# Designing a minibinder against a DUF222 domain-containing protein

The target is a DUF222 domain-containing protein.

Target sequence: MNAMVRPRGGAAIGVLEDLDPVEAAAVLYLRLWCDGAGAQLQVQRDFDRTLGTAHGETALGSLQQLCRLCAEHGRRPLMRHGVGCRCLGADEACFAHFVAAASEPDSEDAILIATLLVRPDLAPCLVDAARTLGLALRRMAIAERRAPTDRLH

Starting binder sequence: MSVEEIKRELEKEFGDKAKIEAGEYKGYIVLVFIFKVNGEEKPVAVAANRETSLEKFLERAERFRYLGPLTEEEYEILKEVYKKLMELLSR

This is the structural model for those sequences.
């Protein structure tokens, strides 16, 4: 039996609960979006409920654009764990960090991460989509913290 | 010097060490060096303008890489790339 090279992008490198809220949300919605039409409706509902219809549609479009660019022009497929999995994969961590970095004002980090995902001439488009999504996820995280529950802390 | 000319000059000297991609973003030259590790591509991204120090350049390479840490050989290659890049940007 020959030794097989395992995909490094799918390797578990941590757990979701260690991520900040924007990063954790980025992984969740990447997983849902890539699971198909039913899961995509869940994403739409989450965005509409928290952001309202107009901002929700903008956020949904940005997630769709990110996933489309990565699928059509990515250097490699982004490997994902299942929606309910608590493990964080290496590719998922890169995606989450990218979305969070892109939401920072004037972040030079975002363009560098984008060129790890796609070739440099497409990286600005990827950054723009990631910024839009990241700002939306930040807004959603703030709204969630305002809910009076035992889990606010 | 254009981004394409810079890319060609770097390929002449370093193309046997890695594939090189280049772009331009907000006044920076953005480079991706794609090394091979056990048959897999290992992209390392850097950005520079005329003011970028060697320390900052290498810090970006260490932070913006995929599929593992930089090897000593990769670091030495990137140091030589920096020297050549700064020469090219000074023209």
């Amino acid at each position: 039996m020959n030794a097989m090279v395992r995909p490094r992008g799918g390797a578990a490198i941590g757990v979701l609960e260690d991520l900040d809220p924007v990063e954790a949300a980025a992984v969740l919605y990447l997983r849902l979006w890539c699971d198909g039409a039913g899961a995509q409706l869940q994403v739409q509902r989450d965005f509409d409920r928290t952001l309202g219809t107009a901002h929700g549609e903008t956020a949904l479009g940005s997630l769709q654009q990110l996933c489309r660019l990565c699928a059509e022009h990515g250097r490699r497929p982004l490997m994902r764990h299942g929606v309910g999995c608590r493990c964080l994969g290496a590719d998922e961590a890169c995606f989450a960090h990218f979305v969070a970095a892109a939401s920072e004002p004037d972040s030079e980090d975002a363009i560098l991460i984008a060129t790890l995902l796609v070739r440099p001439d497409l990286a600005p488009c990827l950054v723009d989509a990631a910024r839009t999504l990241g700002l939306a996820l930040r807004r959603m995280a703030i709204a969630e913290r305002r809910a009076p529950t035992d889990r606010l802390h | 010097m254009s981004v394409e000319e810079i890319k060609r000059e770097l390929e002449k000297e370093f193309g046997d060490k890695a594939k090189i991609e280049a772009g331009e973003y907000k006044g920076y030259i953005v480079l991706v060096f794609i090394f091979k590790v056990n048959g897999e591509e290992k992209p390392v991204a850097v950005a520079a303008n005329r003011e970028t120090s060697l320390e900052k350049f290498l810090e970006r390479a260490e932070r913006f890489r995929y599929l593992g840490p930089l090897t000593e050989e990769e670091y030495e290659i990137l140091k030589e790339v920096y020297k050549k890049l700064m020469e090219l940007l000074s023209r």

All structures and binding outcomes here come from computation, and none has been measured.

## 1. What does E21Y+Y28N+V30N do to the starting design?

Prediction: This variant is expected to reduce affinity sharply. In the parent, binder Glu21 forms a salt bridge with target Arg75, Tyr28 hydrogen-bonds to target Glu108, and Val30 rests against target Thr115. The mutations remove a charge, an aromatic ring and a nonpolar side chain from the first two strands. No reliable pose emerges, so the new contacts are unknown.

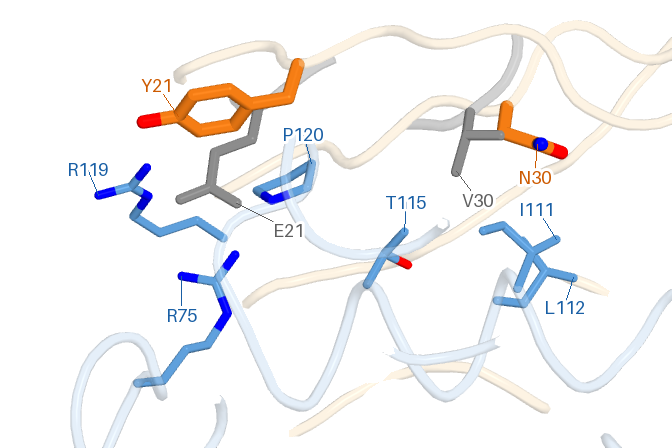
E21Y and V30N near target Arg75, Thr115 and Pro120, with old side chains gray, new ones orange and target residues blue. Here and below, any dashes link polar atoms that lie close in one sampled model; the description keeps to bonds found in a majority of the models.

## 2. How does I34L+V44P+R60A fare?

Prediction: The calculation strongly disfavors it. On the binder's second helix, Arg60 pairs with target Glu108 and lies against Leu112, whereas alanine only grazes Leu112. The pose shifts, and binder Ala45 and Ala47 lose their packing. Neither Leu34 nor Pro44 holds a target contact, but proline may distort the third strand.

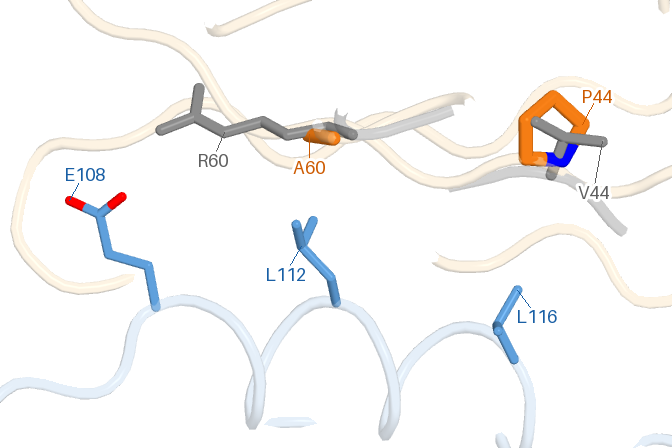
R60A and V44P, with target Glu108, Leu112 and Leu116.

## 3. What comes of Y25W+K26R+Y66T?

Prediction: It ranks level with the parent. On the first strand, Trp25 keeps tyrosine's contacts with target Ile111 and Pro124 and adds Ser107 and Glu108. Binder Arg26 finds no lasting partner, and Thr66 gives up tyrosine's packing against target Arg76. Gains and losses may cancel.

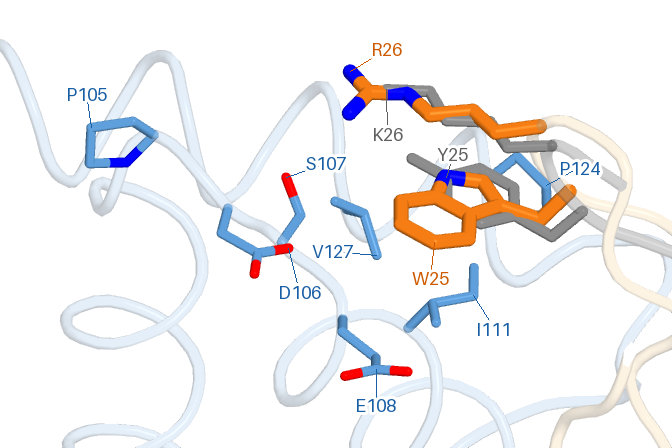
Y25W and K26R, with target Ser107, Glu108, Ile111 and Pro124.

## 4. And what of Y25W+K26R+Y66D?

Prediction: This combination is expected to enhance affinity, and it becomes the parent. Where binder Tyr66 simply leaned on target Arg76, Asp66 forms salt bridges with both Arg8 and Arg76. Only this loop position differs from the previous variant, so aspartate accounts for the edge over it, probably by complementing the two positive charges. Trp25 and Arg26 carry forward too.

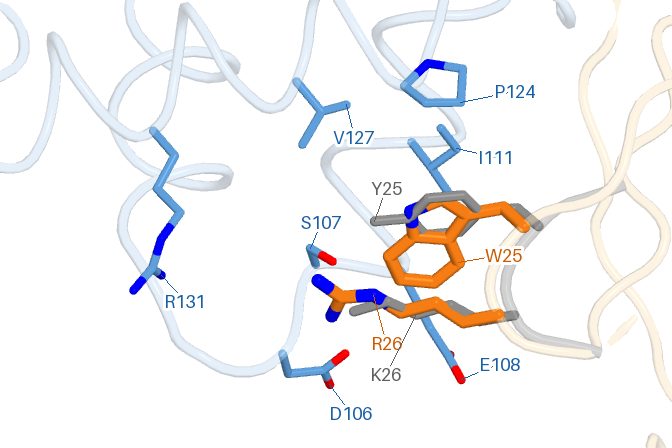
Y25W and K26R, with target Glu108, Ile111 and Pro124.

## 5. Where does E40Q+A45E+D66E rank?

Prediction: It ranks far worse, with no dependable pose. The parent's Glu40 pairs with target Arg8, and glutamine removes that charge. Binder Ala45, on the third strand, faces target Leu116, a nonpolar neighbor likely to suit glutamate poorly. Glu66 keeps aspartate's charge but lengthens its reach. Any of these could contribute.

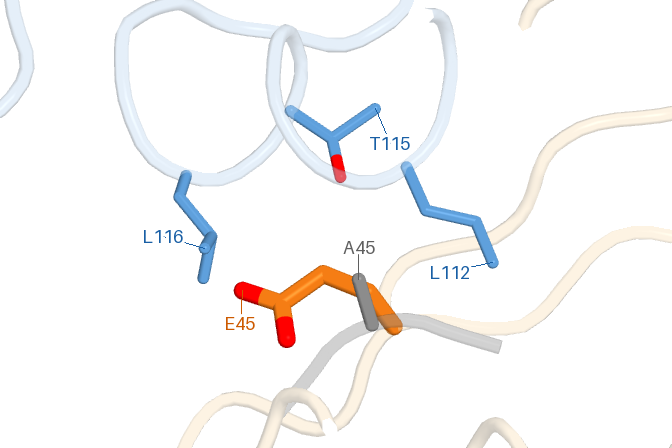
A45E, with target Leu112, Thr115 and Leu116.

## 6. What is the effect of E40F+E41L+R60G?

Prediction: These mutations are expected to hurt. Binder Phe40 cannot replace glutamate's salt bridge to target Arg8, and Asp66 loses its own bridge to that residue. Gly60 abandons target Glu108 and Leu112, and glycine may also loosen the helix. Binder position 41 stays off the interface.

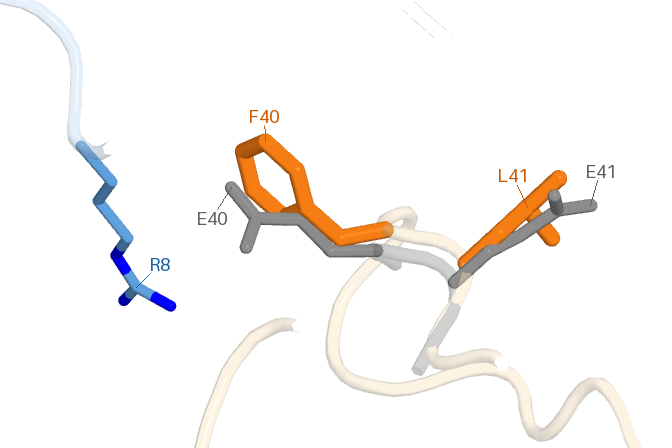
E40F and E41L, with target Arg8.

## 7. How does Y28L+R60Y+F64L compare?

Prediction: A large drop in affinity is expected. Binder Leu28 and Tyr60 still touch the target, but the hydrogen bond and salt bridge to its Glu108 are gone. In the loop after the second helix, Phe64 covered target Asp109, Leu112 and Ile113, while leucine meets Leu112 and Leu116. The binder repositions, and its Asp66 loses both salt bridges.

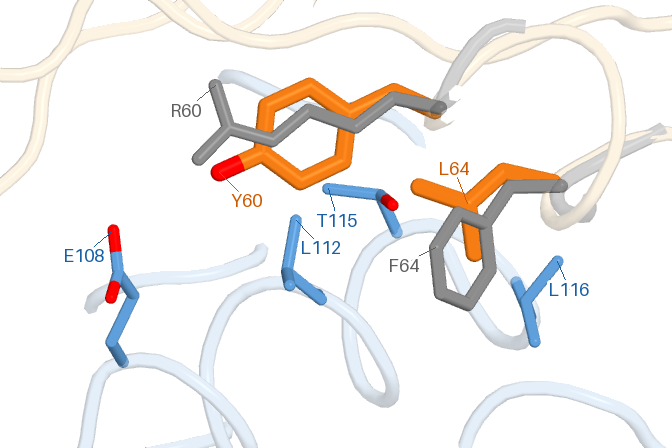
F64L and R60Y, with target Glu108, Leu112 and Leu116 and the old binder laid onto the new pose.

## 8. What happens with A22N+R26F+Y28F?

Prediction: The variant is heavily disfavored. Binder Phe28 still lies against target Glu108 but lacks the hydroxyl that bonded to it. Asn22 only brushes the target, and Phe26 makes no lasting contact. The pose moves, separating binder Val30 from target Thr115 and binder Asp66 from target Arg8. The missing hydroxyl is one possible cause.

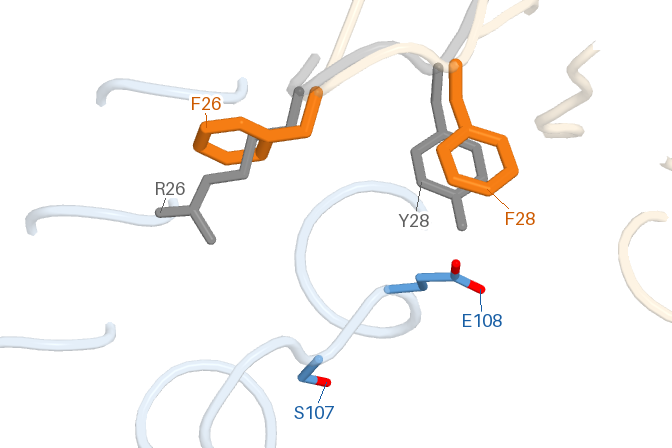
Y28F and R26F, with target Ser107 and Glu108.

## 9. What does the calculation make of A47S+R60K+R63Q?

Prediction: It ranks far below the parent, and its pose is uncertain. Binder Arg60 and Arg63 paired with target Glu108 and Asp109, respectively. Lysine keeps one charge in a different shape, while glutamine drops the other. Binder Ser47 also puts a hydroxyl where alanine grazed target Leu112. A poorer match to the acidic pair may be involved.

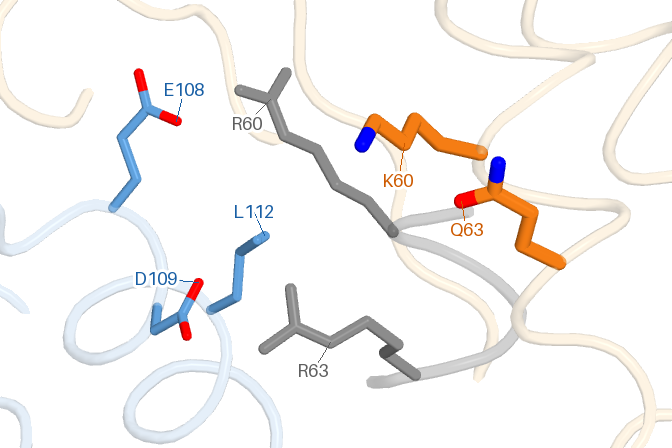
R60K and R63Q, with target Glu108, Asp109 and Leu112 and the variant laid onto the earlier design's pose.

## 10. How does V44I+R63H+F64Q perform?

Prediction: Affinity is expected to fall. Binder His63 loses arginine's salt bridge to target Asp109. Gln64 meets target Leu116 but leaves the Asp109, Leu112 and Ile113 surface that phenylalanine covered. Binder position 44 has no steady contact either way, so the lost charge pairing and aromatic packing are the likelier causes.

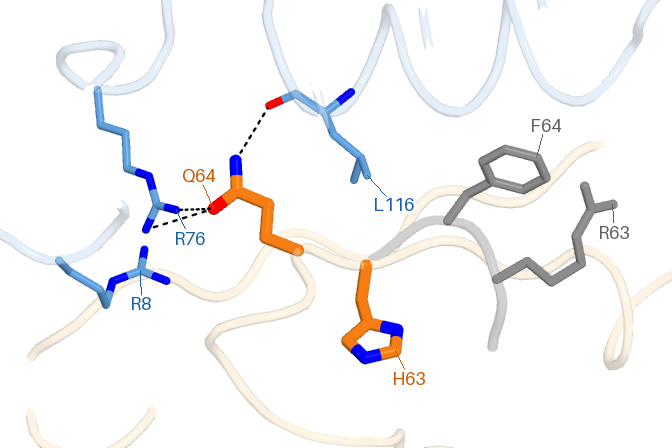
F64Q and R63H, with target Arg8, Arg76 and Leu116 and the old binder laid onto the new pose.

## 11. What follows from E21S+E40D+R63N?

Prediction: This set is expected to hurt considerably. Binder Ser21 still touches target Pro120, but the salt bridge to Arg75 disappears. Asp40 keeps glutamate's charge yet seems too short to reach target Arg8, and Asn63 no longer engages target Asp109. Salt bridges are lost across the interface with nothing to replace them.

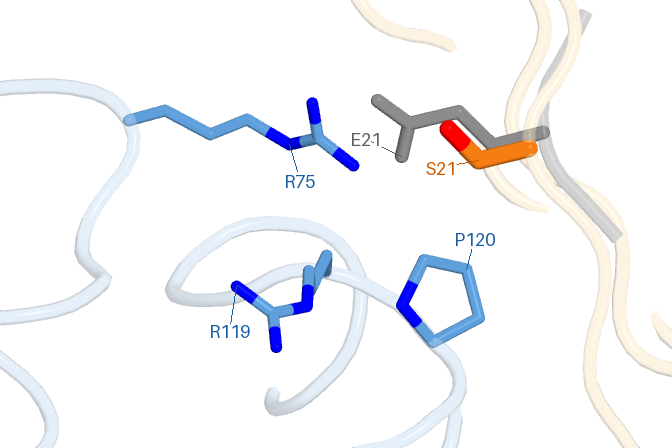
E21S, with target Arg75, Arg119 and Pro120.

## 12. Where does E40L+R60P+R65K land?

Prediction: It ranks worse. Binder Leu40 only skims target Arg8, in place of a salt bridge. Pro60 keeps contact with target Leu112 but loses the pairing with Glu108, and proline can strain a helix. Binder Lys65 grazes target Leu116 just as arginine did.

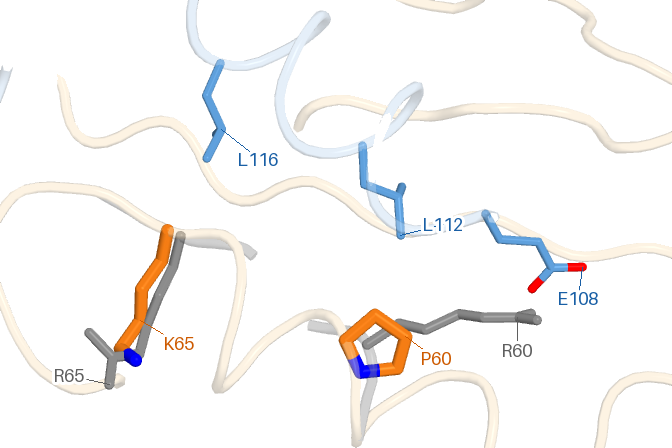
R60P and R65K, with target Glu108, Leu112 and Leu116.

## 13. What does W25Y+L54E+R65S do?

Prediction: Affinity is expected to stay about the same, and the parent is kept. Binder Tyr25 loses tryptophan's contact with target Glu108 but retains Ile111 and Pro124, suggesting that either ring serves. Binder Glu54 sits off the interface, and position 65 trades a faint contact with target Leu116 for one with Arg6.

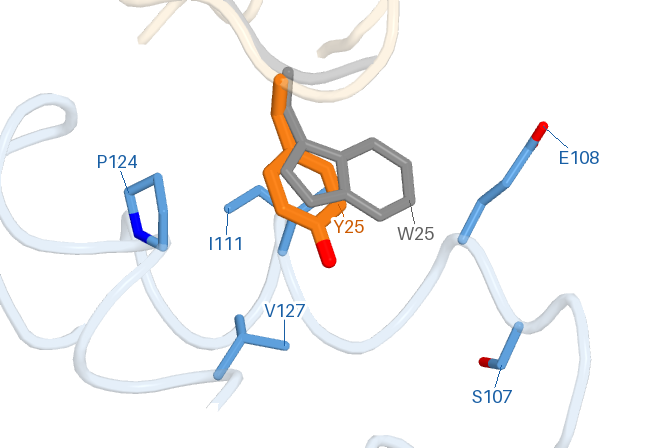
W25Y, with target Glu108, Ile111 and Pro124.

## 14. How is V30P+E41R+L67F judged?

Prediction: The calculation disfavors it. Binder Pro30 contacts target Ile111 where valine met Thr115, and binder Pro43 loses its packing on target Leu116. Neither Arg41 nor Phe67 holds a target contact. Proline lacks a backbone NH for strand pairing, so it may disturb the sheet.

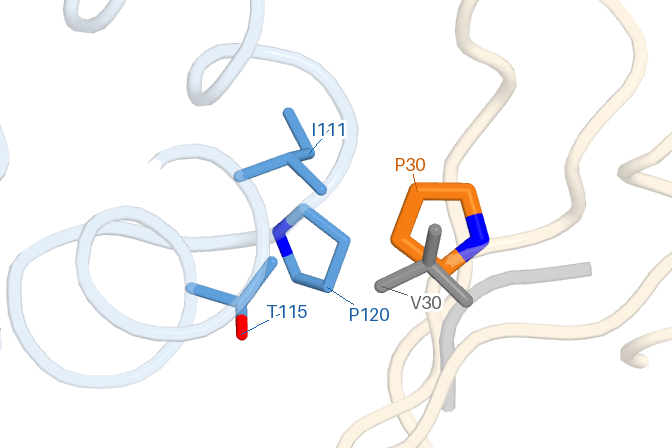
V30P, with target Ile111, Thr115 and Pro120.

## 15. What results from G23W+V32Y+D66W?

Prediction: The variant ranks much worse, and its pose changes. Binder Trp23 meets target Arg75, Thr115 and Leu116, while Tyr32 leaves valine's place against Thr115. Trp66 exchanges aspartate's salt bridges for packing on target Ala90, Cys94 and Leu116. Binder Glu21 also loses target Arg75. New contacts form, but the combined bulk may prevent the original fit.

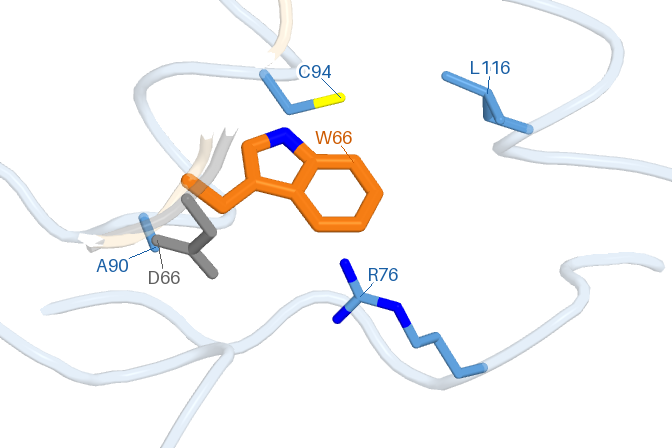
D66W, with target Arg76, Ala90, Cys94 and Leu116 and the old binder laid onto the new pose.

## 16. How does A18P+G23F+V81I turn out?

Prediction: The calculation favors it, making it the new parent. On the first strand, Gly23 hardly reached target Pro120, but phenylalanine spans Ile111, Thr115, Pro120 and Pro124. Filling this largely nonpolar patch is the likeliest benefit, though not an isolated one, as Pro18 and Ile81 also change away from the interface. Binder Arg60 gains a salt bridge to target Asp109, while binder Tyr28 loses its hydrogen bond and Val30 its packing.

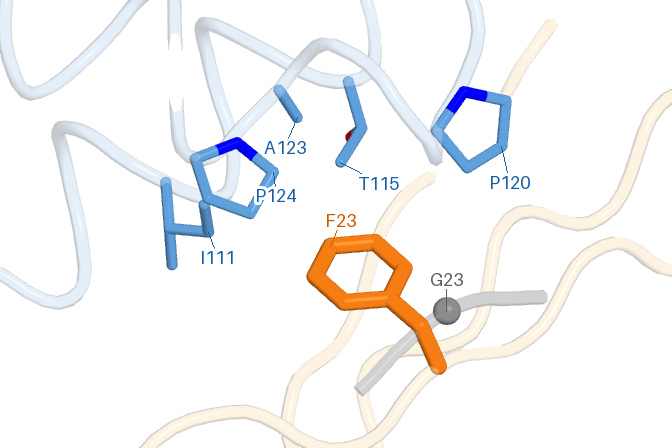
G23F, with target Ile111, Thr115, Pro120 and Pro124.

## 17. What is the outcome of R26L+V46A+R60N?

Prediction: It is neither favored nor disfavored, so the parent stays. Binder Arg26, which now pairs with target Asp106, gives way to a leucine that only packs there. Ala46 grazes target Leu112 as valine did. Asn60 touches Leu112 but drops the salt bridges to Glu108 and Asp109. Binder Lys56 picks up Glu108 and may compensate, so Arg60 is evidently replaceable here.

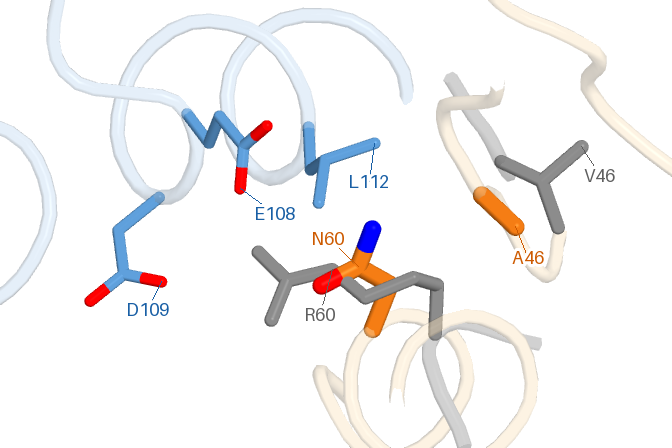
R60N and V46A, with target Glu108, Asp109 and Leu112.

## 18. What about Y28K+R65V+L67G?

Prediction: These mutations are expected to help, and they are carried forward. Binder Tyr28 had only a faint contact left with target Glu108, whereas lysine forms a salt bridge from the second strand. In the binder's loop, Val65 merely brushes target Leu116, and Gly67 gives up most of leucine's contact with target Arg8. The new charge pair plausibly explains the gain, although the loop mutations may contribute.

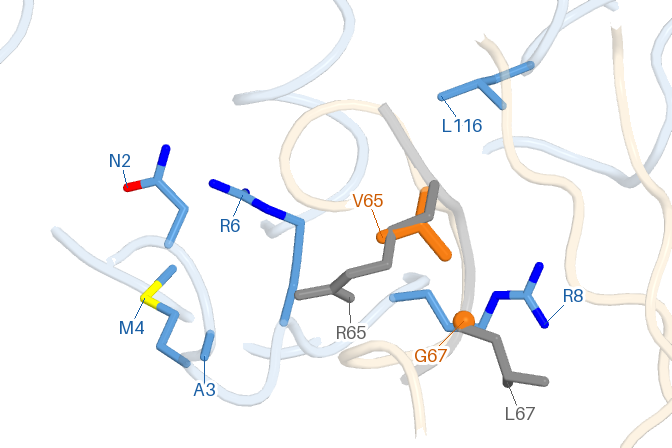
R65V and L67G, with target Met4, Arg6, Arg8 and Leu116.

## What this target wants from a binder

Variant 18 is the best design overall. It ranks far better than the start and has a confidently predicted interface.

Final binder sequence: MSVEEIKRELEKEFGDKPKIEAFEWRGKIVLVFIFKVNGEEKPVAVAANRETSLEKFLERAERFVDGGPLTEEEYEILKEIYKKLMELLSR

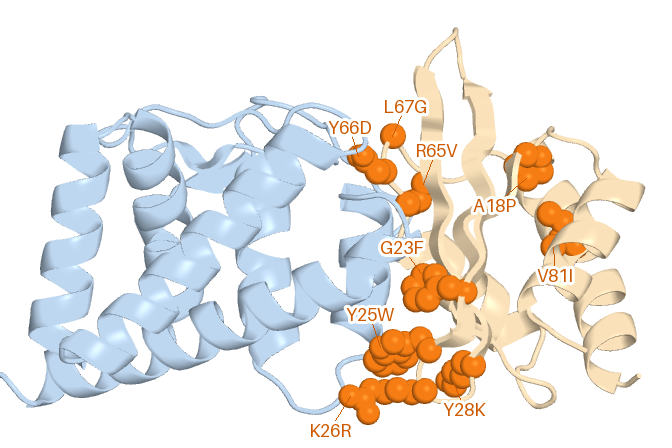
The final complex, with the target pale blue, the binder pale orange and side chains that differ from the start as orange spheres.

The predictions favor a nonpolar center flanked by matched charges. Binder Phe23 covers target Ile111, Thr115 and Pro120, next to tryptophan or tyrosine at binder position 25. Binder Phe64 lies over target Leu112 and Ile113, while the compact Val32, Pro43 and Ala45 fit against the same target helix.

Around that center, the target's arginines call for acidic partners: binder Glu21 for Arg75, Glu40 for Arg8, and Asp66 for both Arg8 and Arg76. Asp66 has the most direct support, since most other mutations were never isolated. The target's Asp106, Glu108 and Asp109 are met by the binder's basic Arg26, Lys28, Arg60 and Arg63, although positions 26 and 60 show some latitude.

The calculations disfavor variants that strip several salt bridges without replacement, put proline in the middle strands, place a charge at binder position 45, or add several bulky rings at once.